# Designing a minibinder against a bacterial (2Fe-2S) ferredoxin domain

The site on this (2Fe-2S) ferredoxin domain-containing protein, from an unclassified bacterium, posed a problem of mixed chemistry. Aromatic rings on its strands and an adjoining loop offered a greasy surface, but beside them lay charged side chains and polar backbone groups, which are costly to bury without partners. A helical minibinder of 83 residues had to accommodate both. Nothing was measured in a laboratory: the structures and the verdict on each change were all computed predictions.

Target sequence: MLKFPAPFPDAIFVCTFERPAGHPKPCCGKRGGPELRQQLKQMVEERGLMGQVRIFQSGCIGGCEQGPMAVRYPKGELMMGITPDDLGDILDSMADGADGQG

Starting binder sequence: GPSRELRIQNEAFDKVDNVLNKSPSDWSKLEAIAREFGVDEEDRAELRRLQRDYVASGGSIQAKFNFMMVLIAAVKRALAAAQ

Backbone model:
Amino acid sequence: MLKFPAPFPDAIFVCTFERPAGHPKPCCGKRGGPELRQQLKQMVEERGLMGQVRIFQSGCIGGCEQGPMAVRYPKGELMMGITPDDLGDILDSMADGADGQG
Amino acid sequence: GPSRELRIQNEAFDKVDNVLNKSPSDWSKLEAIAREFGVDEEDRAELRRLQRDYVASGGSIQAKFNFMMVLIAAVKRALAAAQ
């Protein structure tokens, strides 16, 4: 067993699953998942939150018709139908620790 | 802006997140990245075990989180040792 201080307490796993070109079913990869992930990463850096939250890629979480999808981990919060306008609120809820860690 | 240490950690994170997303069974590529960031032999051995856990889990969020926690801690240790 290896023990160490946790380098970040929270994560957002953004579904970036992409189906092959021409596939009729929706996927987060074609509903803006990758773009949301990149925007979240940029916002995390701009807000100084890289010590608080990291933005992962995930495969299909399910519910791509309700996408873009993401999961907050370890709290296990599922987020569906995410728009760029939602990202600030998502990060505000996670940044409670950033001000308190100073 | 983020400290130089956090930028290095983020670079290692992004490279490994991509490998775990696209080719999680490719330990050679994961090890090469870990070596690039100065991760020592003991920490690479633990990462190998966690990579096998991740593959065995079918790519679970928990196993990926565990892997990346150990990776970033190892990169932090490597940066401290280099000072």

In the starting model, binder helix 4 lay across target Phe4, Phe8, Phe13, Phe56 and Tyr73. Helix 1 faced the more polar side, including target Arg37, Lys41, Arg54 and Gln57, and helix 3 reached target Leu2. Each candidate was made from the working design, meaning the best up to that point, and compared with it.

1. Asp17Leu, Glu46Ser and Arg77Val changed three binder helices at once. Asp17, on helix 1, had formed a salt bridge with target Arg37, rested against Phe56 and hydrogen-bonded to both the backbone and side chain of Gln57. Glu46 had touched target Leu2, while Arg77 had only grazed Leu2 and Phe4. The calculation strongly disfavored the candidate and gave it no reliable placement. Leucine can make none of the aspartate's polar bonds, which made it the likeliest cause, although it was not tested alone.

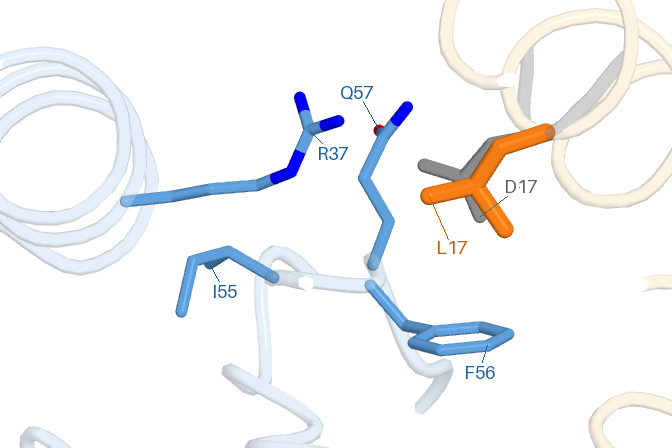
Asp17Leu, overlaid on the earlier pose near target Arg37, Phe56 and Gln57, with the old side chain gray, the new one orange and target residues blue. In every panel, a dashed line is a polar contact in that particular model; the text counts only contacts that most of the models share.

2. Asp14Glu was paired with Lys64His. Asp14, on helix 1, had bridged to target Arg37 and Lys41. Lys64, on helix 4, had lain against target Phe13 and Phe56 and donated a hydrogen bond to the Gln57 backbone. This pair was heavily disfavored, and no trustworthy complex emerged. Glutamate kept the charge but lengthened the side chain, and histidine lacked lysine's reach, so either could have upset the geometry.

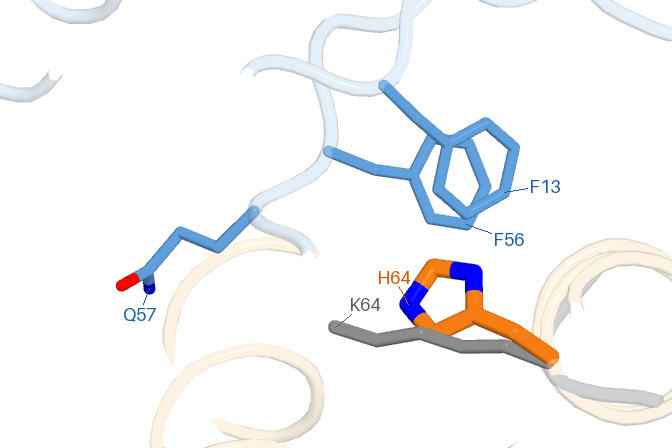
Lys64His, superimposed on the earlier pose beside target Phe13, Phe56 and Gln57.

3. Lys64Thr alone replaced the lysine that ran past target Phe13 and Phe56 to the Gln57 backbone. The calculation came down hard against it, leaving the binder's position uncertain. Here the loss belonged to one residue. Threonine was probably too short either to cover the rings or to reach the backbone carbonyl.

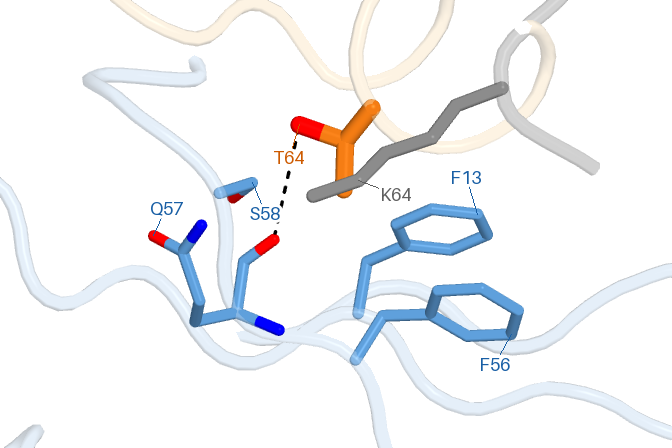
Lys64Thr with target Phe13, Phe56, Gln57 and Ser58.

4. Ile61Trp, Lys64Met and Val70Met all fell on helix 4. Ile61 had nestled among target Phe13, Val71 and Tyr73, Lys64 had bonded to the target's Gln57 backbone, and Val70 had met target Phe4. The combination was strongly disfavored and could not be placed with confidence. Methionine resembles lysine's hydrocarbon stem but cannot donate its hydrogen bond. Crowding by the tryptophan was another plausible cause.

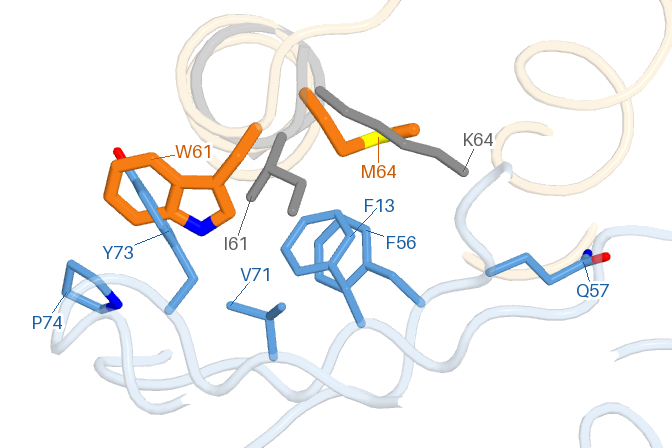
Ile61Trp and Lys64Met, overlaid on the earlier pose among target Phe13, Phe56, Gln57, Val71 and Tyr73.

5. Asn10Tyr, Phe13Trp and Asp17Tyr put large aromatic groups along helix 1. Asn10 had contacted target Met50, the binder's Phe13 had covered target Arg54, Ile55 and Phe56, and Asp17 had engaged target Arg37 and Gln57. By a wide margin, the calculation disfavored them. No dependable pose remained to inspect, but added bulk and the loss of the Asp17 charge may both have contributed.

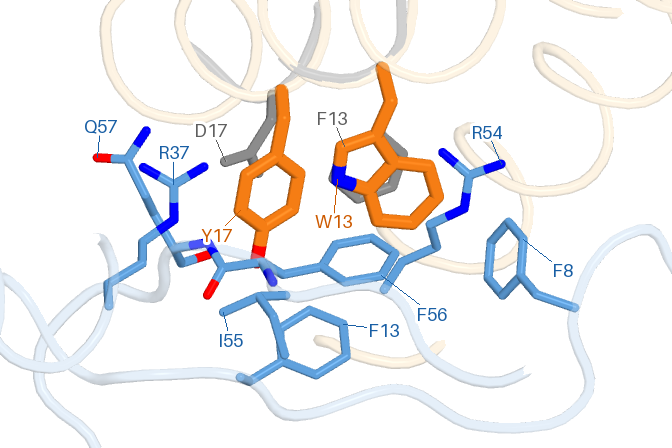
Asp17Tyr and Phe13Trp, laid onto the earlier pose near target Arg37, Arg54, Phe56 and Gln57.

6. Glu46Asp, Lys76Gly and Arg77Asn altered the rim of the interface. Glu46 had leaned on target Leu2; on helix 4, Lys76 had just brushed target Pro7, and Arg77 target Leu2 and Phe4. The candidate was disfavored, though less severely than the earlier ones, and its placement was uncertain. Such light contacts hardly explained the result, but glycine may have loosened the helix.

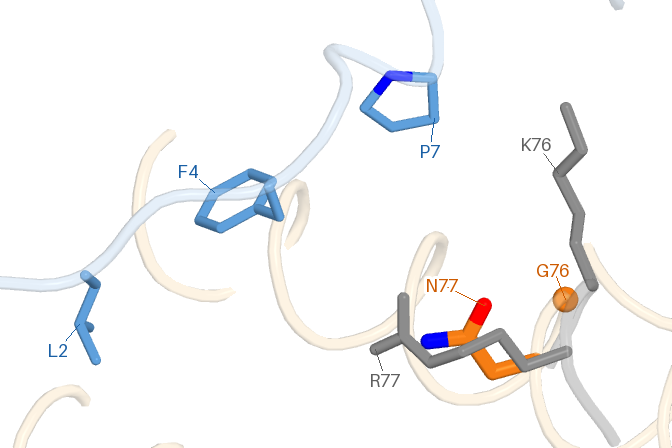
Arg77Asn and Lys76Gly beside target Leu2, Phe4 and Pro7.

7. Arg77Tyr put a ring where arginine had skimmed target Leu2 and Phe4. The calculation was essentially indifferent, so the starting sequence remained the working design. The tyrosine found no lasting contact with the target, suggesting that this position contributed little to the interface.

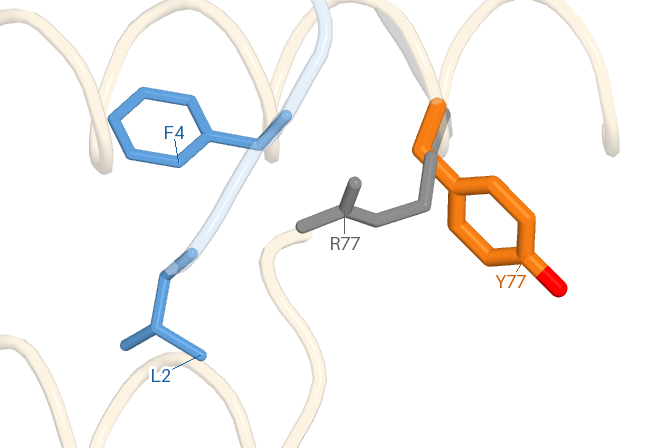
Arg77Tyr near target Leu2 and Phe4.

8. Asp43Ser and Ile72Ser introduced two small polar residues. Asp43, on helix 3, had scarcely reached target Leu2, whereas Ile72, on helix 4, had sat against target Pro7 and Phe8. The calculation favored the pair, and it became the working design. Ser43 made no persistent contact, and Ser72 still touched Pro7. Binder Ile61 gained target Ser58 and binder Phe65 gained target Pro74, while contacts with target Ile55 and Phe56, from binder Phe13 and Lys64 respectively, lapsed along with Asp17's bond to the Gln57 side chain. A smaller residue at 72 may have let helix 4 settle differently, but neither mutation could be credited alone.

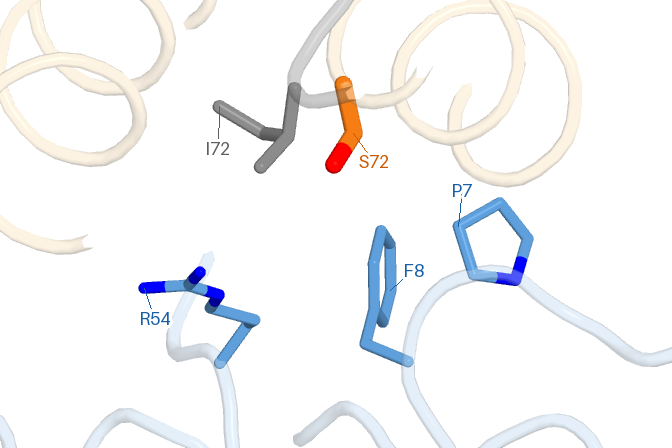
Ile72Ser with target Pro7, Phe8 and Arg54.

9. Lys64Ile replaced a lysine that now touched target Phe13 and still bonded to the Gln57 backbone. It was sharply disfavored, with no credible pose. Together with the threonine result, and consistent with the histidine and methionine candidates, this suggested that the position needed a long side chain ending in a hydrogen-bond donor.

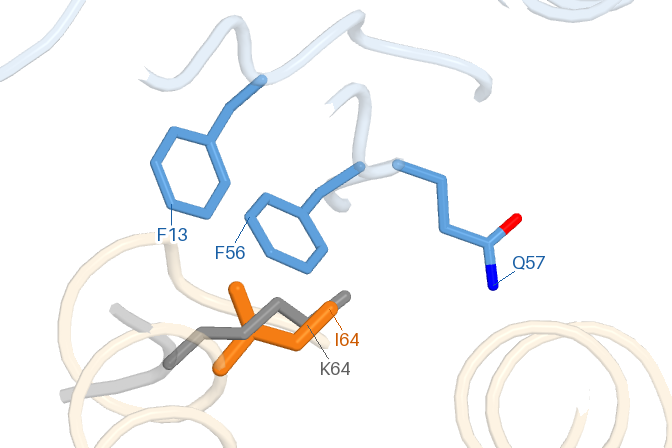
Lys64Ile beside target Phe13, Phe56 and Gln57.

10. Phe65Tyr added a hydroxyl to the helix 4 ring seated among target Phe8, Ala11, Phe13, Tyr73 and Pro74. This mutation was favored by the calculation and carried forward. Tyr65 kept all those neighbors except Ala11 and hydrogen-bonded to the Phe8 backbone, while binder Met69 lost touch with target Ala6 and Pro7. The new bond, gained without giving up the ring, probably outweighed the lost packing.

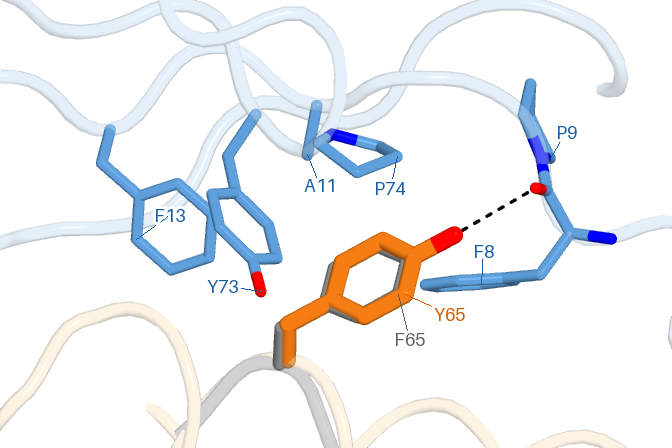
Phe65Tyr among target Phe8, Ala11, Phe13, Tyr73 and Pro74.

11. Phe13Tyr and Asn18Trp changed helix 1. In the working design, binder Phe13 had touched target Phe8, Arg54 and Phe56, and Asn18 had hydrogen-bonded to target Gln57. The calculation disfavored this candidate. Tyr13 retained only Arg54, Trp18 hardly reached Gln57, and binder Tyr65 lost its backbone bond. Both residues were larger yet engaged the target less, which suggested a poor fit for at least one.

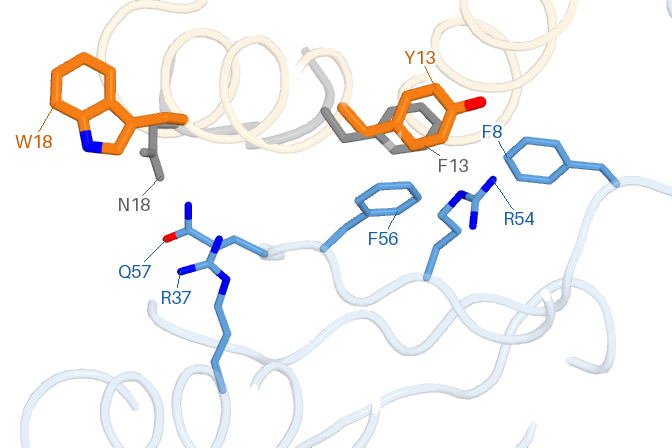
Phe13Tyr and Asn18Trp with target Phe8, Arg54, Phe56 and Gln57.

12. Leu6Glu and Asn10Glu, on helix 1, came with Ser72Leu. The old residues had contacted target Gly51, Met50 and, in the current model, Phe8, respectively. The set was disfavored. Yet Glu10 formed salt bridges with target Lys41 and Arg54, and Leu72 covered target Pro7 and Phe8, while Glu6 only grazed Met50. The contacts lost elsewhere in candidate 8 returned, and binder Ile61 and Asp17 left target Ser58 and Phe56, respectively. Bulk at 72 may have reversed the earlier settling; in any case, new salt bridges did not guarantee a better prediction.

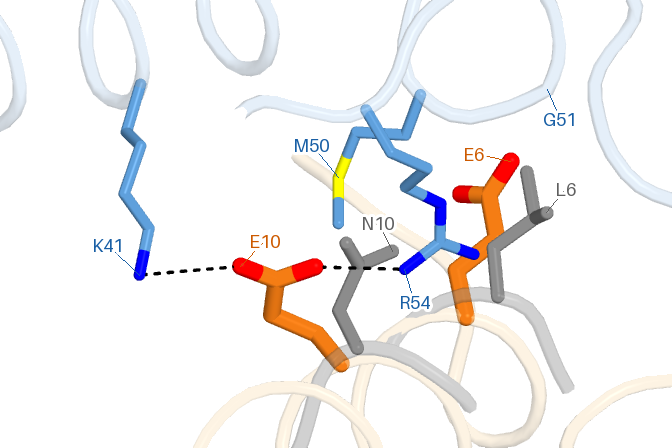
Asn10Glu and Leu6Glu near target Lys41, Met50, Gly51 and Arg54.

13. Tyr65Ile put a branched aliphatic group in place of the ring that bonded to the target's Phe8 backbone and lay among Phe8, Phe13, Tyr73 and Pro74. The calculation disfavored it strongly and could not settle on a complex. Isoleucine probably could not fill a space that accommodated the broad, flat ring of either phenylalanine or tyrosine.

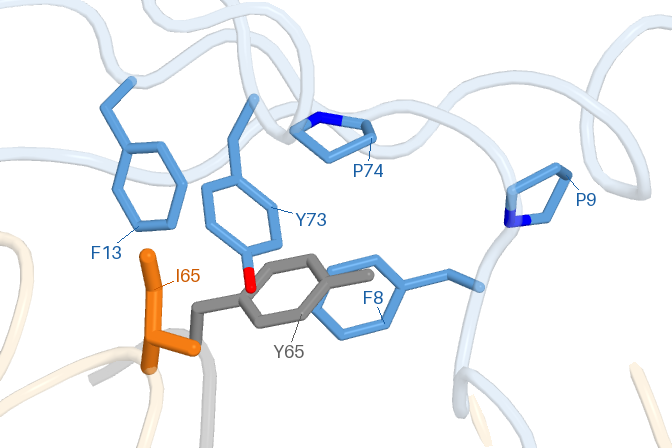
Tyr65Ile among target Phe8, Phe13, Tyr73 and Pro74.

14. Asn18Glu placed an acid where the amide had hydrogen-bonded to target Gln57. It was neither favored nor disfavored, and the working design stood. Glu18 bonded to the same residue, and its charge apparently found no additional partner.

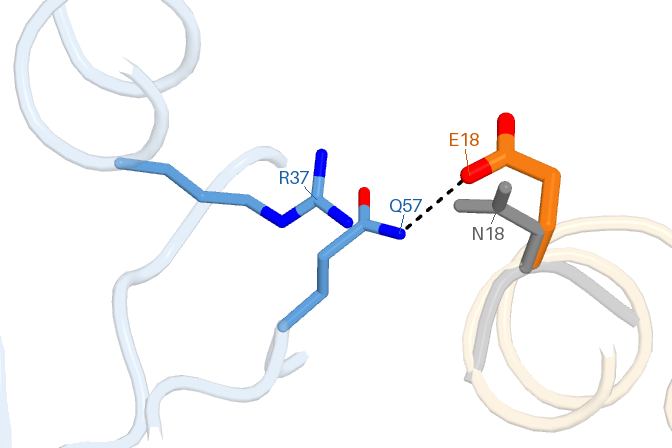
Asn18Glu beside target Arg37 and Gln57.

15. Phe13Gln, Asn18Asp and Tyr65Phe were made together. Binder Phe13 had lain on target Phe8, Arg54 and Phe56, Asn18 had bonded to target Gln57, and Tyr65 to the target's Phe8 backbone. The calculation favored the trio, which became the working design. Gln13 hydrogen-bonded to Arg54 while still touching Phe56, and Asp18 kept Gln57 while adding a salt bridge to target Arg37. Phe65 gave up the backbone bond but added packing against target Asp10 and Ala11. Binder Gln9 and Asn10 also gained hydrogen bonds to target Arg54 and Glu45, respectively. The richer polar network on helix 1 plausibly offset the missing hydroxyl, though the individual effects were not separated.

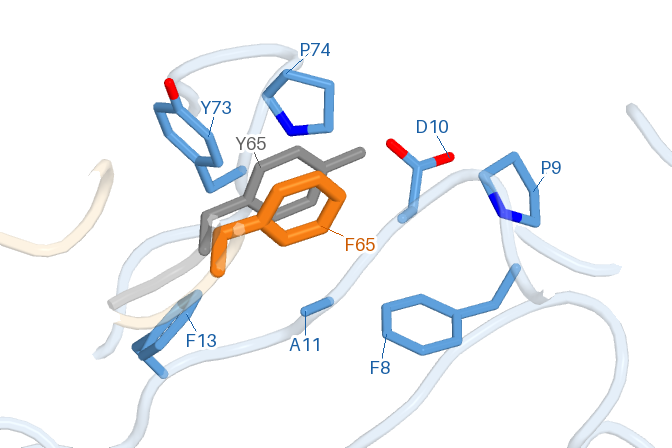
Tyr65Phe among target Phe8, Asp10, Ala11, Phe13, Tyr73 and Pro74.

16. Asp17Ala was combined with Gln62Arg and Ala73Leu on helix 4. Asp17 had engaged target Arg37, Phe56 and the Gln57 backbone, Gln62 had rested on target Tyr73, and Ala73 on target Phe4. The candidate was heavily disfavored and lacked a reliable pose. Losing the aspartate was again a reasonable suspect, although either larger residue might have crowded the target's rings.

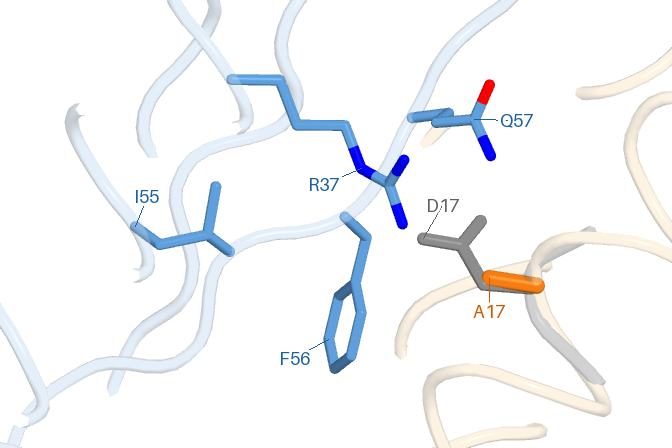
Asp17Ala, overlaid on the earlier pose near target Arg37, Phe56 and Gln57.

Candidate 15 was the best overall, with a confidently predicted interface that the calculation favored far above the start. It carried Phe13Gln, Asn18Asp, Asp43Ser and Ile72Ser, with position 65 back at phenylalanine.

Final binder sequence: GPSRELRIQNEAQDKVDDVLNKSPSDWSKLEAIAREFGVDEESRAELRRLQRDYVASGGSIQAKFNFMMVLSAAVKRALAAAQ

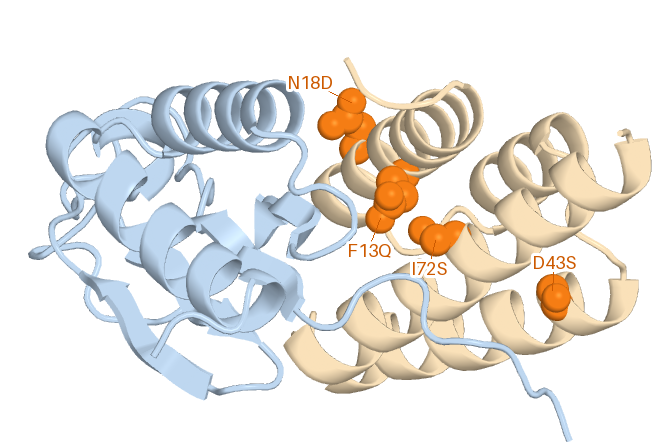
The final complex, with the target pale blue, the binder pale orange and side chains that differ from the start as orange spheres.

Against this target, the predictions favored a binder anchored by two helix 4 residues: a lysine at 64 reaching the target's Gln57 backbone, and an aromatic ring at 65 among target Phe8, Phe13 and Tyr73. Tyrosine won the direct comparison at 65, although phenylalanine served in the best design. Binder Ile61, Met68, Met69 and Val70 supplied the surrounding hydrophobic cover.

On helix 1, the predictions favored modestly sized polar residues: Asp17 and Asp18 facing target Arg37 and Gln57, Asp14 facing target Lys41, and Gln13 facing target Arg54. These preferences, like that for a small residue at binder position 72, rested on combined mutations and were less certain. The clearest things to avoid were replacing Lys64 and removing the ring at 65, followed by losing Asp17 and loading helix 1 with larger aromatics.